The target sequence: MAIHQNLLGDVPPTHLPEEPEPRELLASGTPATEVAAKFPASSLPWALLADESFEAGDPVASYAYARTGYHRGLDALRRNGWKGHGPVPWEHEPNRGFLRALHALARAAQAIGETEEYERCSDFLRDSSPTAAQTLG
The starting binder, a nanobody: QVQLQESGGGLVQAGGSLRLSCAASGSKSKFFYQGWYRQAPGKLRELVAAINYVGIIFYADSVKGRFTISRDNAKNTVYLQMNSLKAEDTAVYYCNAREYDGGKQEDYWGQGTQVTVSS

The target was a DUF3151 domain-containing protein from unclassified Streptomyces; DUF marks a domain of unknown function. Every structure and every outcome below was computed, and none was measured. Residues are numbered sequentially along each chain as shown.

The site was a mostly helical surface. Its helices offered R23, E24, A27, S28, L48, E52 and R100, and G29 sat in a loop just beyond S28. It therefore mixed small, greasy and charged groups. In the starting model, the binder's CDR1 residue Y33 lay against S28 and G29. In CDR2, V54 met L48 and R100, I56 met R23 and A27, and F58 covered E24, A27 and S28. In CDR3, R98 hydrogen-bonded to the backbone of G29, and Y100 both packed against E52 and hydrogen-bonded to it. Each step below edited the current lead, the best design up to that point.

Step 1 was F58A. The binder's F58, in CDR2, rested its aromatic ring on the target's E24, A27 and S28. Curator note: with F58A in place, the binder plausibly bound the target much worse. No reliable placement of the new complex came out of the modelling, so new contacts can't be read. Losing the ring's bulk is a likely reason. The edit was dropped.

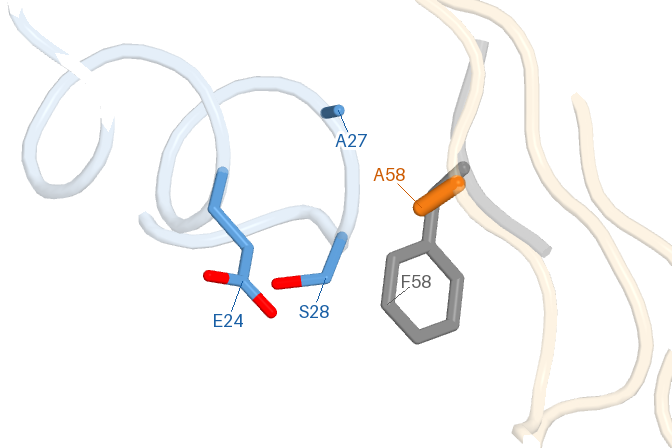
F58A in close-up, with the old side chain gray, the new one orange, and the target's E24, A27 and S28 blue. In every panel, a dashed line is a polar contact in that particular model; only those that persist from model to model count as bonds in the text.

Step 2 combined Y33L + I56F + F58M + Y100G. The old residues were the four described above: Y33 on S28 and G29, I56 on R23 and A27, F58 on E24, A27 and S28, and Y100 on E52. Incorporating the set was predicted to reduce affinity, by a wide margin. Again the modelled pose was too uncertain to read contacts from, and with four edits at once none can be singled out. The current lead stayed the starting design.

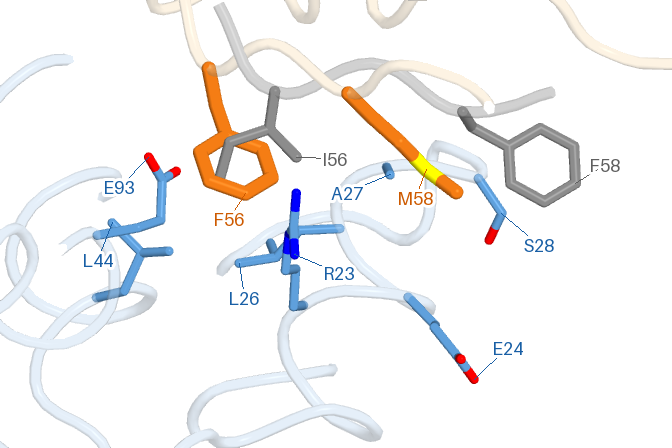
I56F and F58M beside the target's R23, E24, L26, A27, S28, L44 and E93.

Step 3 combined S29I + I56L + I57L. In CDR1, S29 only grazed the target's E55. In CDR2, I56 packed against R23 and A27, while I57 made slight contact with A27. The triple variant's engagement with the target likely intensified, and strongly. L56 kept its predecessor's contacts, L57 gained a hydrogen bond from its backbone to R23, and I29 held no steady contact. These modest changes don't clearly explain so large a gain, nor show which edit mattered. All three were carried forward.

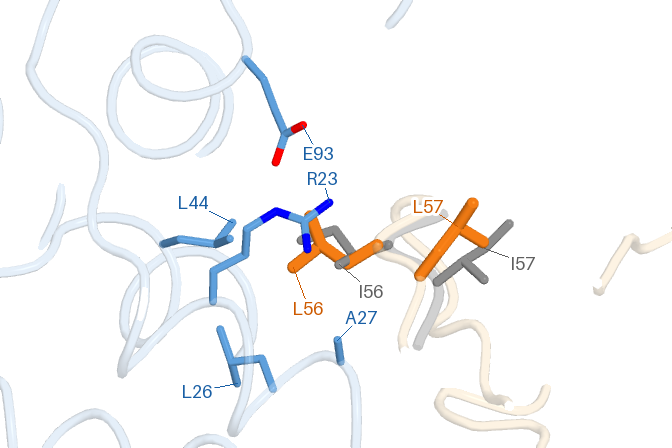
I56L and I57L beside the target's R23, L26, A27, L44 and E93.

Step 4 was L57I + R98K. L57 contributed that backbone hydrogen bond to R23, and R98, in CDR3, hydrogen-bonded to the backbone of G29. When the pair was introduced into the current lead, binding to the target was predicted to be improved. Yet I57 now only brushed R23 and A27, and K98 only brushed G29. The contacts don't account for the gain. Both edits were kept, returning position 57 to its original isoleucine.

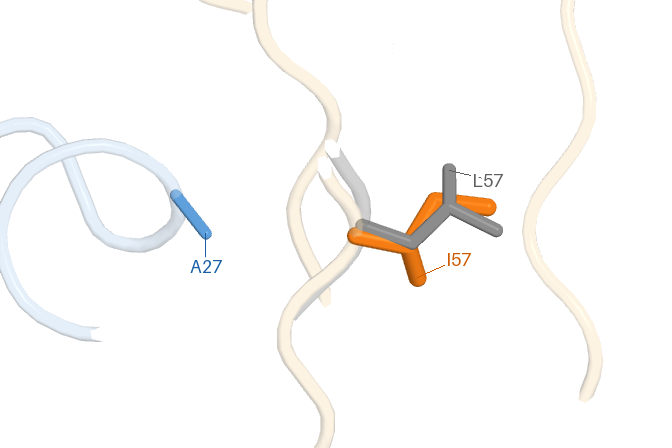
L57I beside the target's A27.

Step 5 was Y33S + Q34T + F58A. Y33 packed on S28 and G29, Q34 had no steady contact, and F58 covered E24, A27 and S28. Curator note: with these edits in place, the binder plausibly bound the target worse. S33 hydrogen-bonded to the backbone of A27, and A58 still lay against R23 and E24. Elsewhere, N52 and A50 gained contacts, but Y53 lost its hold on L48 and D51, and Y100 its packing on E52. Those losses may have outweighed the gains, though the edits can't be separated. The current lead stood.

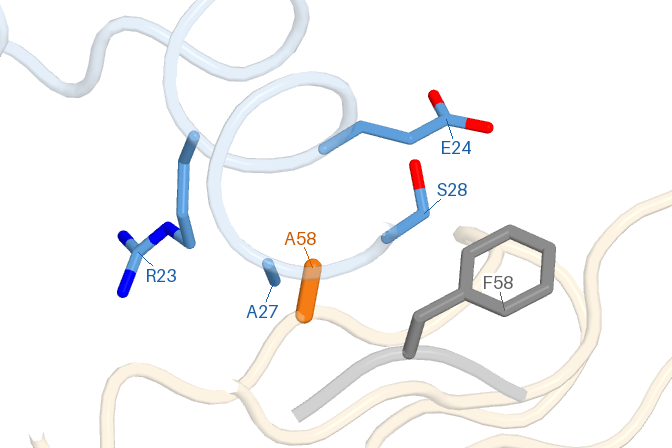
F58A beside the target's R23, E24, A27 and S28.

Step 6 was L56I + F58A. L56 packed on R23 and A27, and F58 on E24, A27 and S28. Incorporating the pair was predicted to reduce affinity, by a wide margin. The complex could not be placed with confidence, so the contacts offer no explanation, though losing phenylalanine's bulk could again have contributed. The current lead was unchanged.

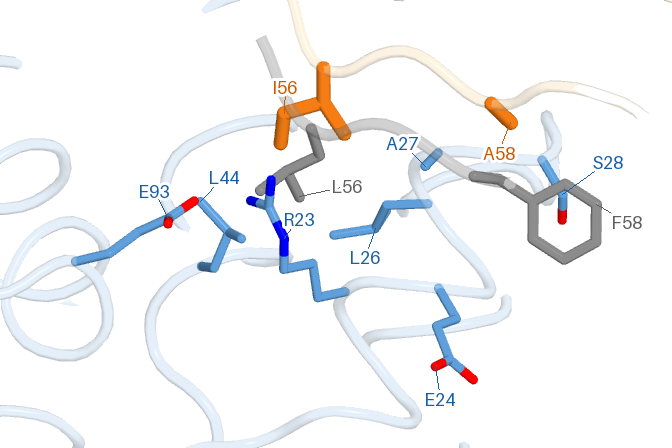
L56I and F58A beside the target's R23, E24, L26, A27, S28, L44 and E93.

Step 7 was F32Y + Y33S + L56I + Y100K. F32, in CDR1, had no steady contact; Y33 packed on S28 and G29, L56 on R23 and A27, and Y100 on E52. The combined variant's engagement with the target likely intensified. The binder also shifted its pose. Y32 packed on G29 and hydrogen-bonded to E52, S33 packed on S28 and hydrogen-bonded to the backbone of A27, and I56 reached R23, A27, L44 and L48. K100 barely met E52. The new polar and greasy contacts plausibly helped, but the credit is shared. All four edits were carried forward.

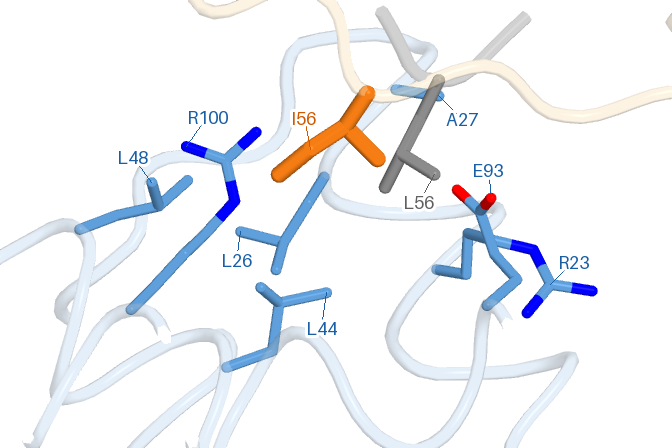
L56I beside the target's R23, L26, A27, L44, L48, E93 and R100.

Step 8 was V54I + I56P. V54 packed on L48, with a hydrogen bond from its backbone to R100; I56 touched R23, A27, L44 and L48. When the pair was introduced into the current lead, binding to the target was predicted to be weakened. I54 reached further, adding L44 and packing on R100, and K100 formed a salt bridge with E55. P56, however, kept only R23. Proline's smaller side chain may have given up too much greasy contact, though V54I came with it. Neither edit was kept.

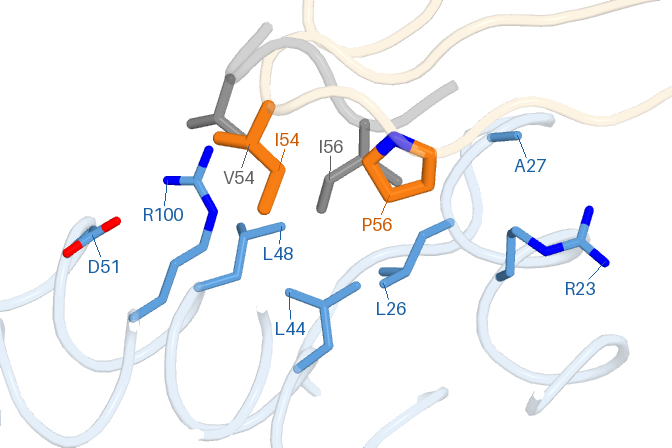
V54I and I56P beside the target's R23, L26, A27, L44, L48, D51 and R100.

Step 9 was S33D alone. S33 hydrogen-bonded to the backbone of A27 and packed on S28. Curator note: with S33D in place, the binder plausibly bound the target worse. The pose shifted: D33 packed on G29, F31 moved onto D51, E52 and E55, and Y32 lost both of its contacts. A negative charge probably suits this neighborhood poorly, with several target acids close by. The serine stayed.

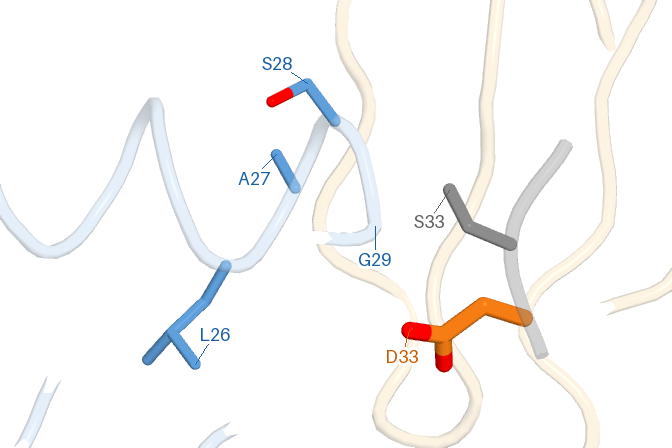
S33D beside the target's L26, A27, S28 and G29.

Step 10 was Y32L + I56D + F58Y. Y32 packed on G29 and hydrogen-bonded to E52, I56 touched R23, A27, L44 and L48, and F58, in the shifted pose, packed on E24 alone. Incorporating the three was predicted to reduce affinity, by a wide margin. L32 held nothing steady. D56 gained a salt bridge with R100 but kept only A27 of its packing, and Y58 stayed on E24. One new charge pair probably couldn't repay the lost greasy contact, though the blame is shared. The current lead stood.

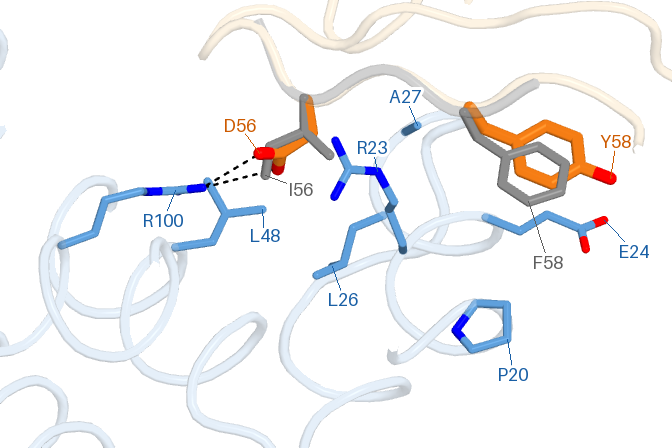
I56D and F58Y beside the target's P20, R23, E24, L26, A27, L48 and R100.

Step 11 was F58R alone, replacing the ring that packed on E24. The F58R variant's engagement with the target likely faded, and badly. R58 still packed on E24 and even hydrogen-bonded to S28, while A50 lost A27 and I56 lost L48. Extra positive charge near the target's R23 may have been unfavorable. Phenylalanine was retained.

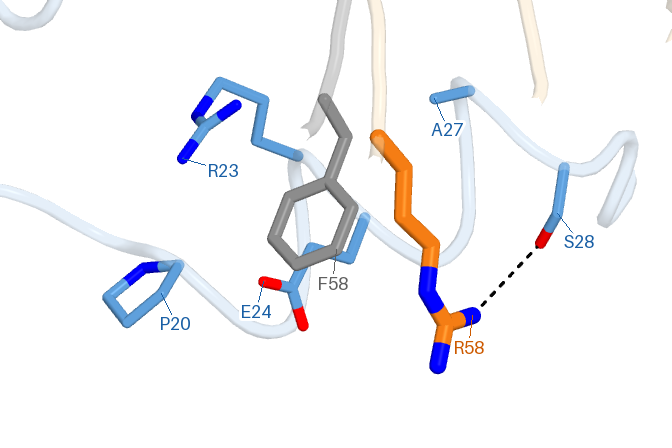
F58R beside the target's P20, R23, E24, A27 and S28.

Step 12 tried F58A again, now in the shifted pose, where F58 packed only on E24. When it was introduced into the current lead, binding to the target was predicted to be left essentially unchanged. A58 still met E24, though I56 lost R23. The ring had less to lose here than in step 1, where it covered three residues, which may be why its removal cost little. The lead kept F58.

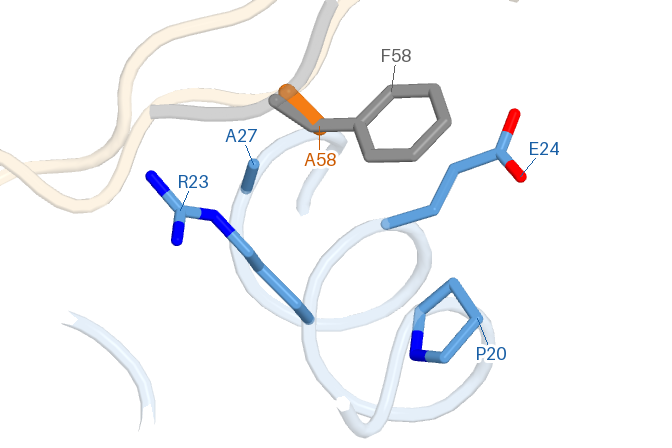
F58A beside the target's P20, R23, E24 and A27.

Step 13 was V54A alone. V54 packed on L48, and its backbone hydrogen-bonded to R100. Curator note: with V54A in place, the binder plausibly bound the target better. A54 kept the backbone hydrogen bond but lost the packing on L48, and I56 let go of A27 and L48. On contacts alone this looks like a loss, so they don't explain the gain. V54A was carried forward.

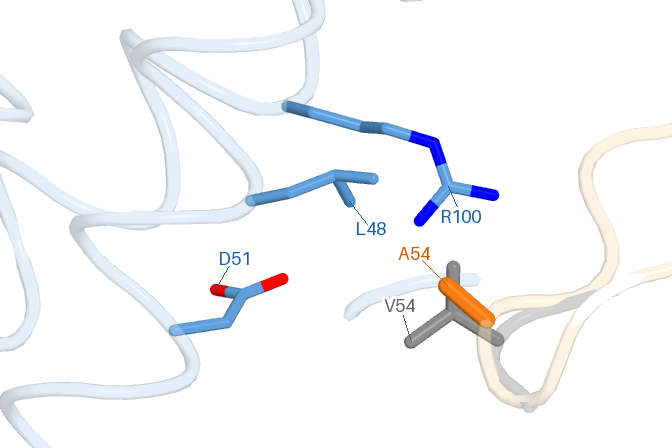
V54A beside the target's L48, D51 and R100.

Step 14 was Y32A + S33P + A54L + F58L. Y32 packed on G29 and hydrogen-bonded to E52; S33 held the backbone of A27 and packed on S28; A54 had its backbone hydrogen bond to R100; F58 now packed on R23 and E24. Incorporating the four was predicted to reduce affinity, by a wide margin. The pose shifted. L54 packed on L44, L48 and R100, and L58 on E24, A27 and S28, but A32 held nothing and P33 met only G29. Lost polar contacts in CDR1 may have mattered more than the added grease. The current lead stood.

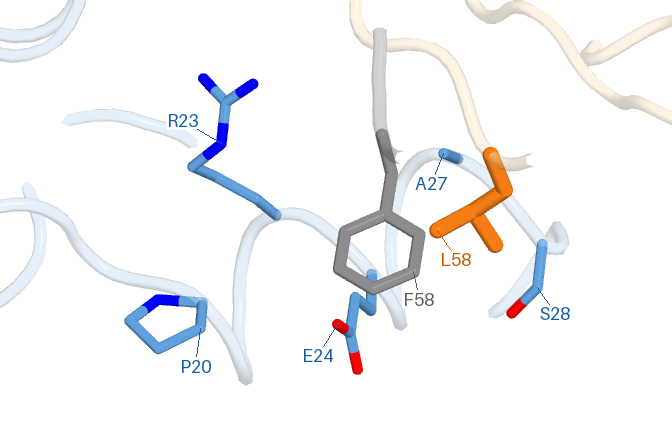
F58L beside the target's P20, R23, E24, A27 and S28.

Step 15 was Y32N + S33A + F58A, replacing the same Y32, S33 and F58 contacts. The triple variant's engagement with the target likely remained steady. N32 hydrogen-bonded to the backbone of G29, A33 kept its packing on S28, and A58 stayed on E24. Small or polar replacements evidently preserved enough contact in the model. With no gain, the lead was left as it was.

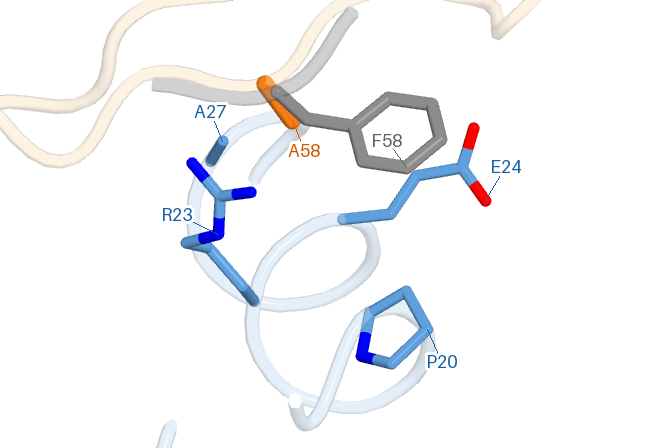
F58A beside the target's P20, R23, E24 and A27.

Step 16 was F58N alone, at the ring packed on R23 and E24. When it was introduced into the current lead, binding to the target was predicted to be weakened. N58 touched only E24, and K98 lost its hydrogen bond to the backbone of S28. Asparagine's polar group found no recorded hydrogen bond, a plausible cost that alanine would avoid. F58 remained.

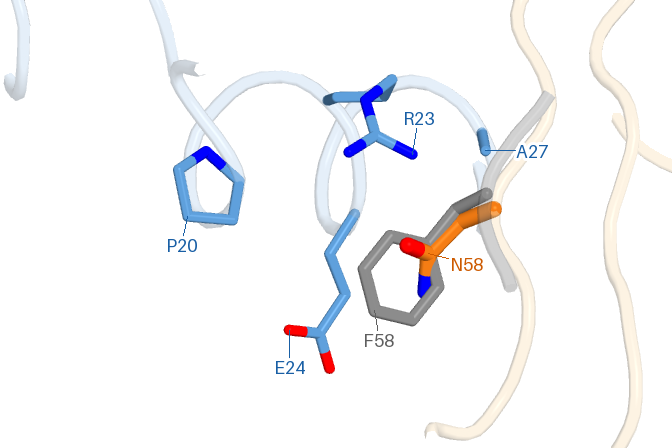
F58N beside the target's P20, R23, E24 and A27.

Step 17 was S33H + Y53L + I56Y + I57R. S33 held A27 and S28, Y53 packed on and hydrogen-bonded to E52, I56 packed on R23 and L44, and I57 brushed R23 and A27. Curator note: with these edits in place, the binder plausibly bound the target much worse. The pose shifted. H33 and Y56 made broad contacts, but L53 merely grazed E52 and E55, and R57 held nothing steady. Leucine cannot replace tyrosine's hydrogen bond, one likely cost among several changes. The current lead stood.

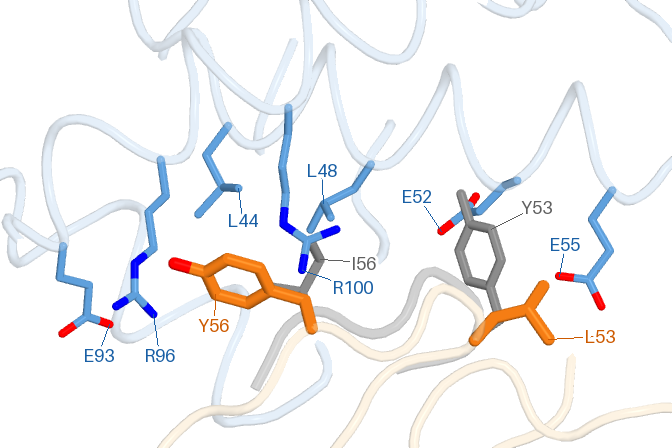
Y53L and I56Y, with the old binder laid onto the new pose, beside the target's L44, L48, E52, E55, E93, R96 and R100.

The best design overall was therefore the lead from step 13, predicted to bind far better than the start. It carried S29I + F32Y + Y33S + V54A + R98K + Y100K: QVQLQESGGGLVQAGGSLRLSCAASGSKIKFYSQGWYRQAPGKLRELVAAINYAGIIFYADSVKGRFTISRDNAKNTVYLQMNSLKAEDTAVYYCNAKEKDGGKQEDYWGQGTQVTVSS

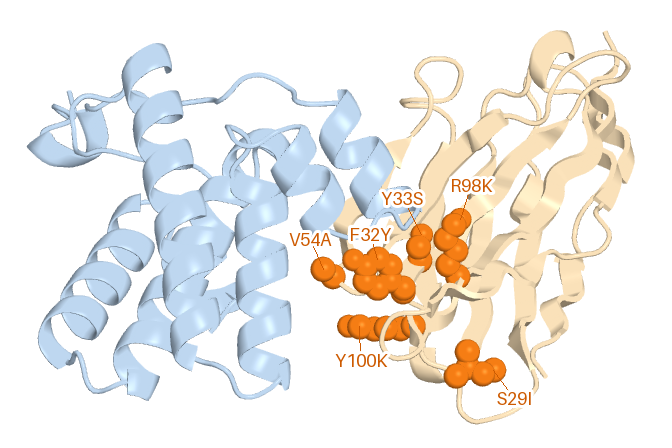
The whole complex, with the target pale blue, the binder pale orange, and the side chains that differ from the start shown as orange spheres.

What did the predictions favor at this site? In CDR1, they favored a polar residue at 32 that can reach G29 or E52: tyrosine served, and asparagine held level alongside other edits. Position 33 favored a small, uncharged side chain near A27 and S28. Aspartate weakened it on its own; proline and histidine appeared only in losing combinations.

In CDR2, position 56 favored isoleucine or leucine against R23 and the greasy L44. Phenylalanine, proline, aspartate and tyrosine there all came in losing sets, so the case against each is suggestive. At 54, alanine beat valine in a direct test, while bulkier isoleucine and leucine fared poorly only in company. At 58, the value of phenylalanine depended on the pose: alanine was costly at first and neutral later, but arginine and asparagine were unfavorable even in the later pose. Tyrosine at 53 is worth keeping for E52, though its one replacement was never isolated.

In CDR3, lysine at 98 and 100 belonged to improving combinations, without separate proof for either. Above all, the predictions advise against putting charge at 33 or 58, and against counting contacts as if each were a gain: several edits added contacts and still lost.